# Designing an antibody against a glutaredoxin

How does an antibody grip a surface that mixes charged side chains, nonpolar patches and exposed loop backbone? Covering the nonpolar parts is favorable, but every polar group buried along the way needs a new partner. That is the problem posed by this site on a glutaredoxin from Candidatus Nanohalobia. All structures and binding outcomes here are computational estimates, and none has been measured.

Target: MSEEIEVFTTPTCPYCTKIKKWLDENNHSYKEHNVGEDKEQAKRMIQRTGQRGVPQTFIGDETVLGFQPDKIEKAIQKEIES

Starting antibody Fv: VH: EVQLVESGPGLVKPSETLSLTCTVSRFTSYVDLWTWIRQPPGKGLEWIGGIDLIGDTYYSSWAKSRVTISVDTSKNQFSLKLSSVTAADTAVYYCARDALGGKKFTSYILLWGQGTLVTVSS VL: DIQMTQSPSSLSASVGDRVTITCQSIKSSDDLSVGWYQQKPGKAPKLLIYETNKLQSGVPSRFSGSGSGTDFTLTISSLQPEDFATYYCAGVESGSDGTTFGQGTKVEIK

HC and LC mark the antibody's heavy and light chains, each numbered sequentially. Every step modifies the template, the best design so far.

Step 1. HC L33->F + L53->D + G101->S alters a leucine resting on target R52 and two residues without lasting target contacts. Predicted affinity falls. No reliable pose emerges, so the cause is unclear.

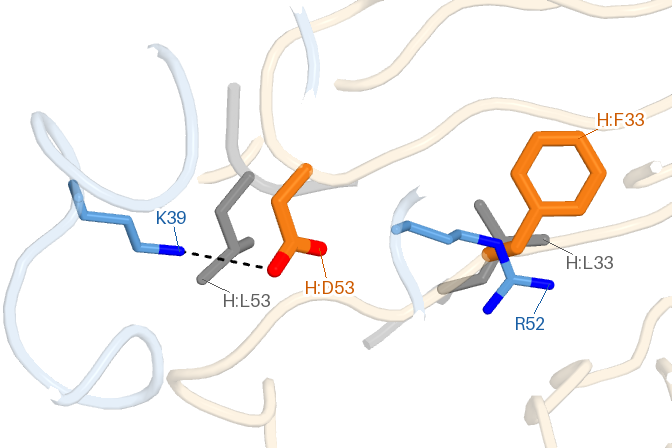
HC L33->F + L53->D near target K39 and R52, with old side chains gray, new ones orange and target residues blue. Only one of the repeated predictions is pictured each time, with dashes for its possible hydrogen bonds; the text follows the consensus of the predictions, so the two can differ.

Step 2. HC L100->N puts an amide in place of a leucine lying against target R52 and G53. Predicted affinity hardly moves, and the template stays. Asparagine keeps both contacts while LC D97 gains a salt bridge to target R52, suggesting that leucine is not essential here.

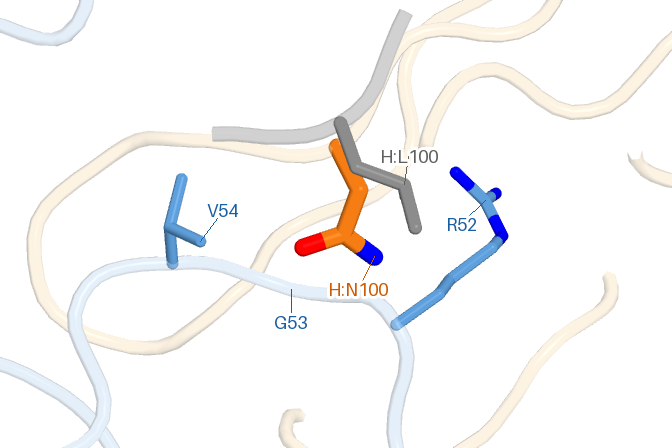
HC L100->N with target R52, G53 and V54.

Step 3. HC K103->E reverses the charge of a residue touching target Y15 and F67. Binding is predicted to stay about level, and the substitution is not kept. Glutamate retains only the tyrosine contact, and LC D97 again pairs with target R52. The positive charge seems dispensable in this setting.

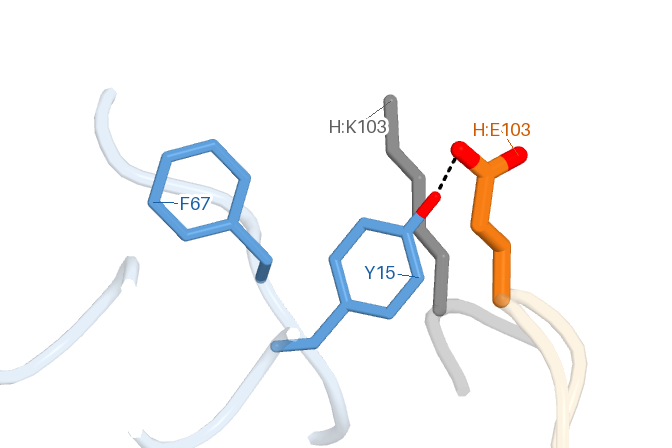
HC K103->E beside target Y15 and F67.

Step 4. HC F105->W enlarges a ring that contacts target Q51, G53, V54, L65 and G66. This is predicted to stabilize the complex, giving a new template. Tryptophan keeps those neighbors, reaches target Q56 and hydrogen-bonds to the target V54 backbone. Its broader ring and its NH donor, which phenylalanine lacks, plausibly explain the gain.

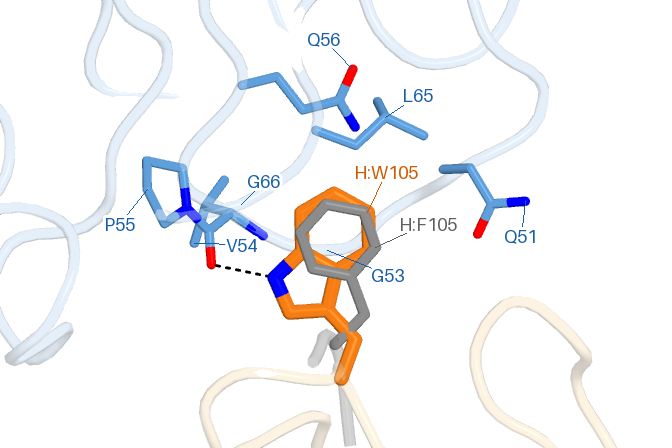
HC F105->W among target Q51, G53, V54, Q56, L65 and G66.

Step 5. HC K103->E is applied to the new template, where the lysine leans only on target Y15. The substitution is predicted to diminish binding. Glutamate touches the same tyrosine, so the contacts do not explain the difference from step 3.

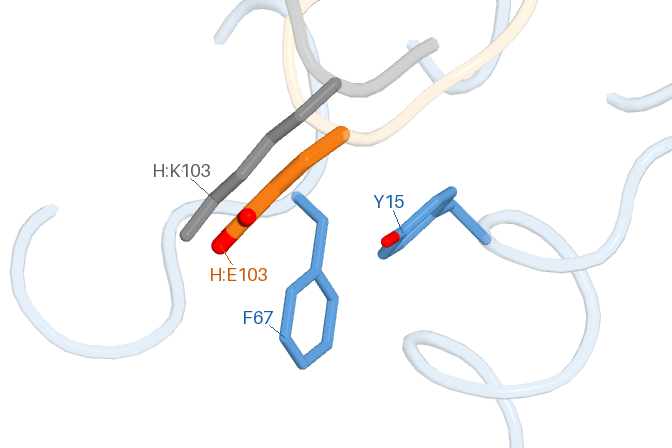
HC K103->E with target Y15 and F67.

Step 6. HC L100->M + W105->M + L110->D replaces, respectively, a leucine against target R52, the newly installed tryptophan and a leucine with no persistent target contact. Predicted affinity rises, and all three enter the template. HC M100 touches target R52 and G53 and forms a backbone-to-backbone hydrogen bond with target V54, while HC M105 covers target G53, V54, L65 and G66. HC D110 stays out of steady contact. Elsewhere, HC D98 gains a backbone hydrogen bond to target R52, and LC K54 meets target Y15. Flexible methionines may let this loop, CDR-H3, settle more closely, though this step cannot apportion the credit.

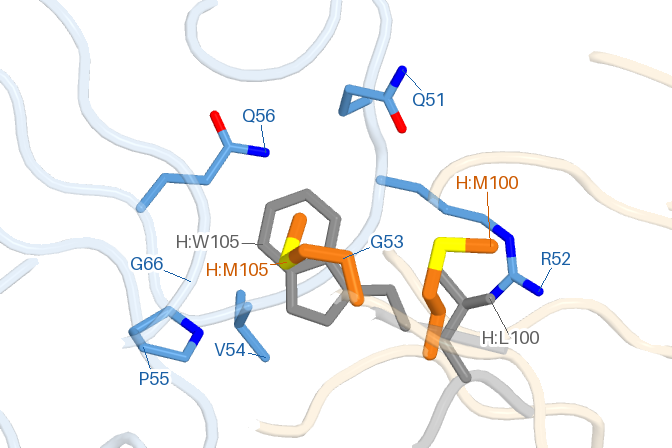
HC L100->M + W105->M near target Q51 through Q56 and G66.

Step 7. HC Y30->D + I54->T + S107->A shrinks a tyrosine lying along target E37, D38 and K39, an isoleucine on target A42 and K43, and a serine grazing target R52. Predicted affinity falls sharply. The variant cannot be placed with confidence, but lost nonpolar surface and a carboxylate near two target acids are plausible causes.

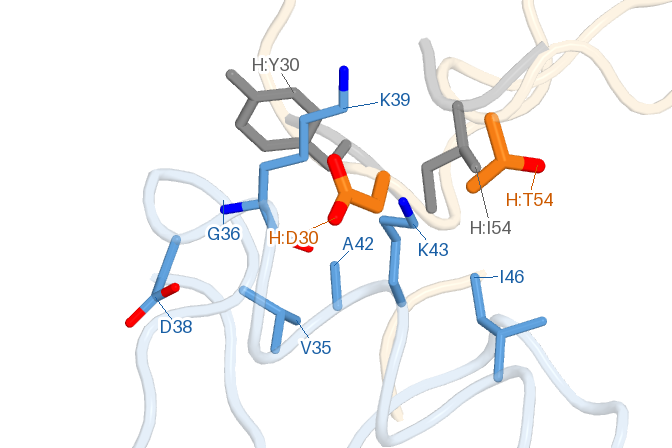
HC Y30->D + I54->T, overlaid on the template's pose, with target D38, K39, A42 and K43.

Step 8. HC A99->Y + K103->Y + M105->F puts rings at positions that respectively brush target R52, touch target Y15 and cover target G53, V54, L65 and G66. The trio is predicted to destabilize the complex severely. HC Y99 hydrogen-bonds to target T12 and HC Y103 to target Q68, but HC F105 touches only target Q51, and HC D98 loses its salt bridge and hydrogen bond to target R52. The added bulk probably displaces the loop.

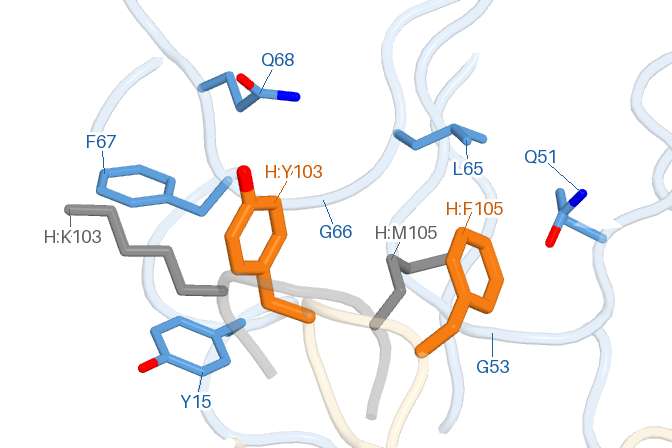
HC K103->Y + M105->F with target Y15, Q51, L65, G66 and Q68.

Step 9. HC M105->W restores tryptophan where methionine covers target G53, V54, L65 and G66. A large fall in predicted affinity follows. The ring meets target Q51, G53 and L65 without regaining its hydrogen bond to target V54. The side chain favored in step 4 apparently fits poorly in a loop carrying HC M100 and D110.

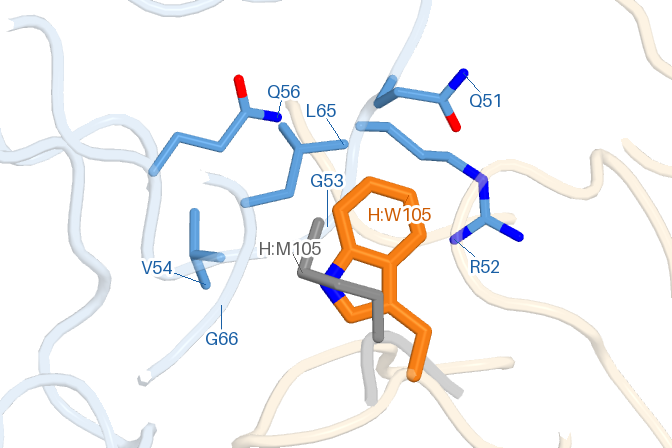
HC M105->W among target Q51, G53, V54, L65 and G66.

Step 10. HC Y30->W + V31->Q changes the tyrosine along target E37 to K39 and a valine that touches target V35 and R52, with a backbone hydrogen bond to the latter. The pair is predicted to diminish binding greatly. No dependable pose results, though larger side chains may crowd this snug spot.

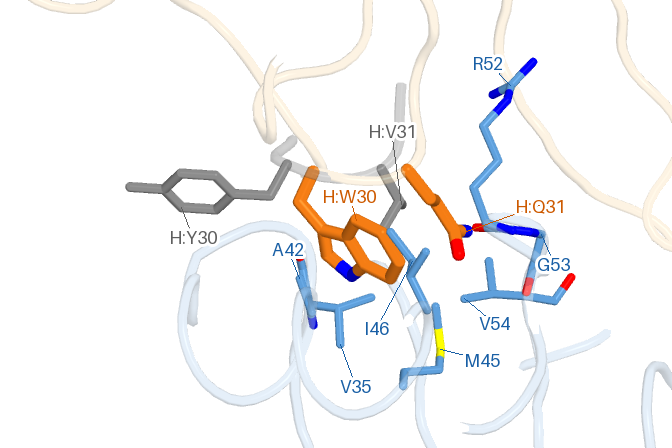
HC Y30->W + V31->Q, overlaid on the template's pose, with target V35, A42, I46 and R52.

Step 11. HC Y30->L + L53->D replaces the same tyrosine and a leucine just within reach of target K39. Predicted affinity falls. HC D53 forms a salt bridge with that lysine, but HC L30 shifts onto target A42 and K43, which HC I54 no longer touches. An ion pair seems insufficient to repay the disturbed packing.

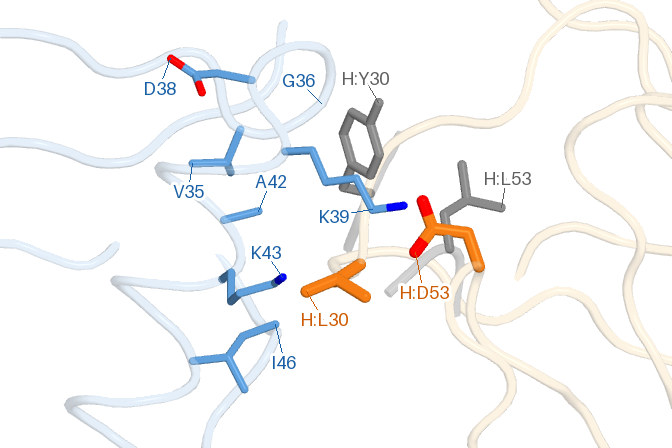
HC Y30->L + L53->D with target D38, K39, A42 and K43.

Step 12. HC S29->D + V31->K introduces charges at a serine skimming target T10, V35 and G36 and at the valine against target V35 and R52. This is predicted to destabilize the complex badly. The pose is uncertain, but a lysine beside the target's arginine could bring both repulsion and crowding.

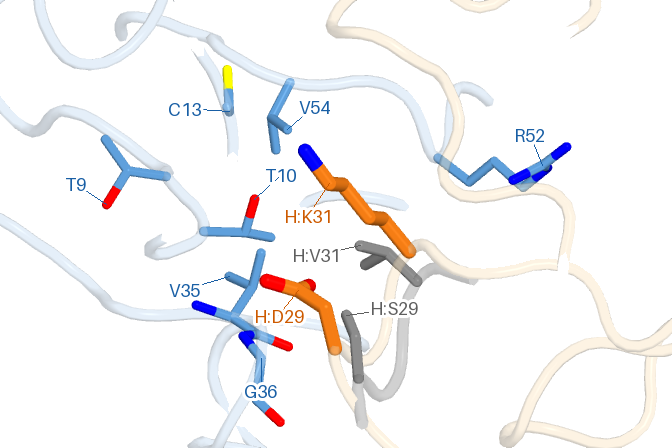
HC S29->D + V31->K, overlaid on the template's pose, with target T10, V35, G36 and R52.

Step 13. HC D52->L + K103->E swaps an aspartate lacking stable target contacts and the lysine on target Y15. Together they are predicted to boost binding, and both join the template. HC L52 grazes target I46 and R52, HC E103 touches target Y15 and F67, and HC G102 gains a backbone-to-backbone hydrogen bond with target F67. HC I54 loses target A42. Since glutamate alone did not help earlier templates, the nonpolar residue at HC 52 may matter, but neither substitution is isolated here.

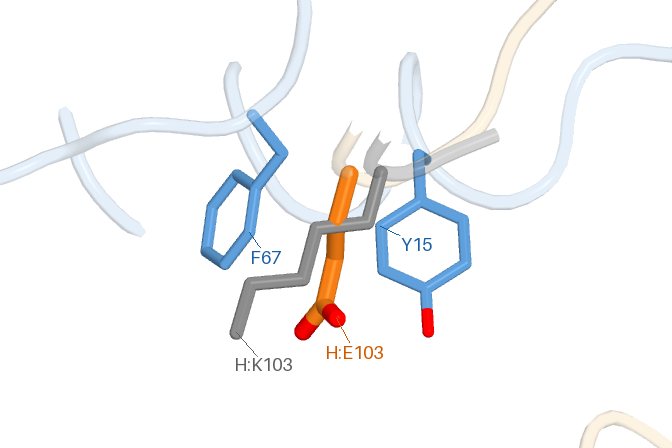
HC K103->E next to target Y15 and F67.

Step 14. HC L33->F enlarges a leucine that now only brushes target R52. Predicted affinity falls. The ring rests on the arginine and HC M105 gains contact with target G66, but the backbone bonds from HC M100 to target V54 and HC G102 to target F67 vanish. HC E103 also leaves target F67. Closer local packing seems to pry CDR-H3 out of position.

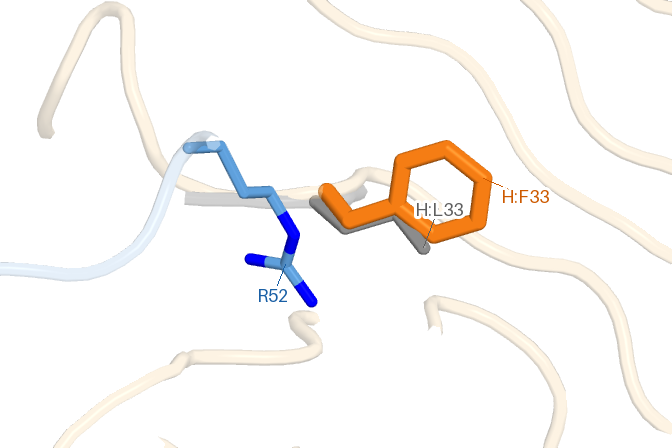
HC L33->F beside target R52.

Step 15. HC L52->I moves the branch point of a side chain lightly touching target I46 and R52. The change is predicted to stabilize the complex and is carried forward. Isoleucine makes the same light contacts, which leaves the gain unexplained, though its branching might steady the loop.

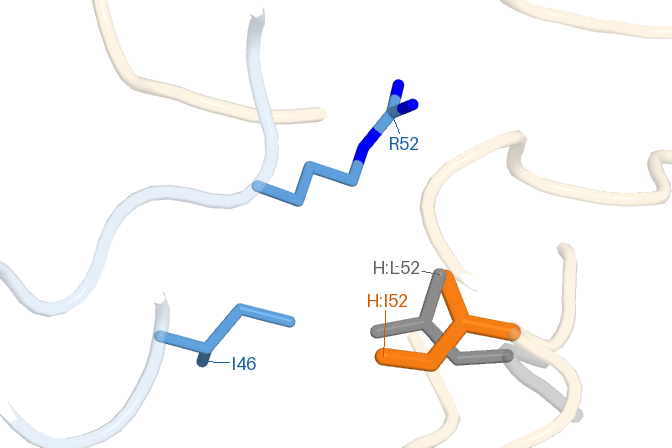
HC L52->I with target I46 and R52.

Step 16. HC Y30->Q + D32->E + S107->W alters two residues grazing target R52, plus the tyrosine that lies along target E37 to K39 and shares a backbone hydrogen bond with target V35. Predicted affinity falls steeply. HC Q30 bonds to the target G36 backbone instead, and HC E32 still only grazes the arginine. HC W107 covers target R52 and G53, while HC D98 and M100 lose their backbone hydrogen bonds to the target. Tryptophan may be competing for the space HC M100 uses.

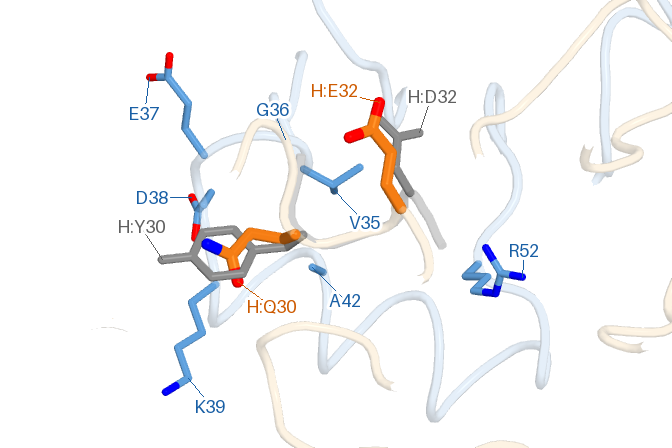
HC Y30->Q + D32->E with target V35 through K39 and R52.

The best design comes from step 15. It carries HC D52->I + L100->M + K103->E + F105->M + L110->D, and its predicted affinity is far above that of the start, with a confidently modelled interface.

Final design: VH: EVQLVESGPGLVKPSETLSLTCTVSRFTSYVDLWTWIRQPPGKGLEWIGGIILIGDTYYSSWAKSRVTISVDTSKNQFSLKLSSVTAADTAVYYCARDAMGGEKMTSYIDLWGQGTLVTVSS VL: DIQMTQSPSSLSASVGDRVTITCQSIKSSDDLSVGWYQQKPGKAPKLLIYETNKLQSGVPSRFSGSGSGTDFTLTISSLQPEDFATYYCAGVESGSDGTTFGQGTKVEIK

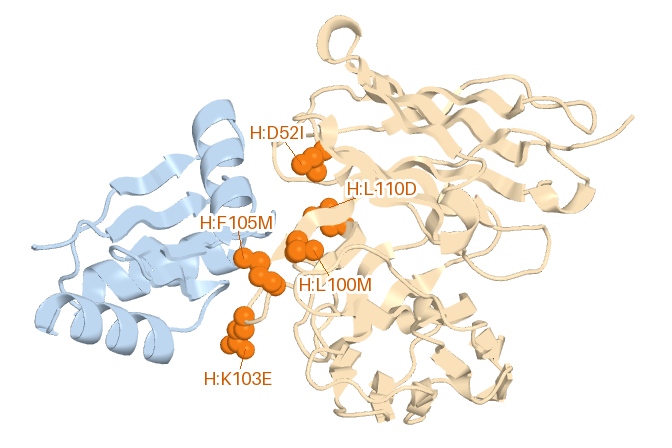
The final complex, with the target pale blue, the binder pale orange and side chains that differ from the start as orange spheres.

What does this target want? The predictions favor surrounding target R52 with nonpolar side chains at HC V31 and M100 and salt bridges from HC D98 and LC D97. They also favor backbone pairing: HC Y30 with target V35, HC M100 with target V54, and HC G102 with target F67. In this arrangement, flexible methionine suits HC 105 better than tryptophan, and isoleucine suits HC 52 better than leucine. HC Y30 and I54 provide aromatic and aliphatic cover around target K39. HC E103, LC Y50 and LC K54 gather around target Y15, although the preferred charge at HC 103 seems to depend on context.

The predictions disfavor phenylalanine at HC 33, extra aromatic bulk in the remodelled CDR-H3, and every tested combination that replaces HC Y30 or V31. A new hydrogen bond, salt bridge or packing contact appears to be a poor trade when it dislodges those already in place.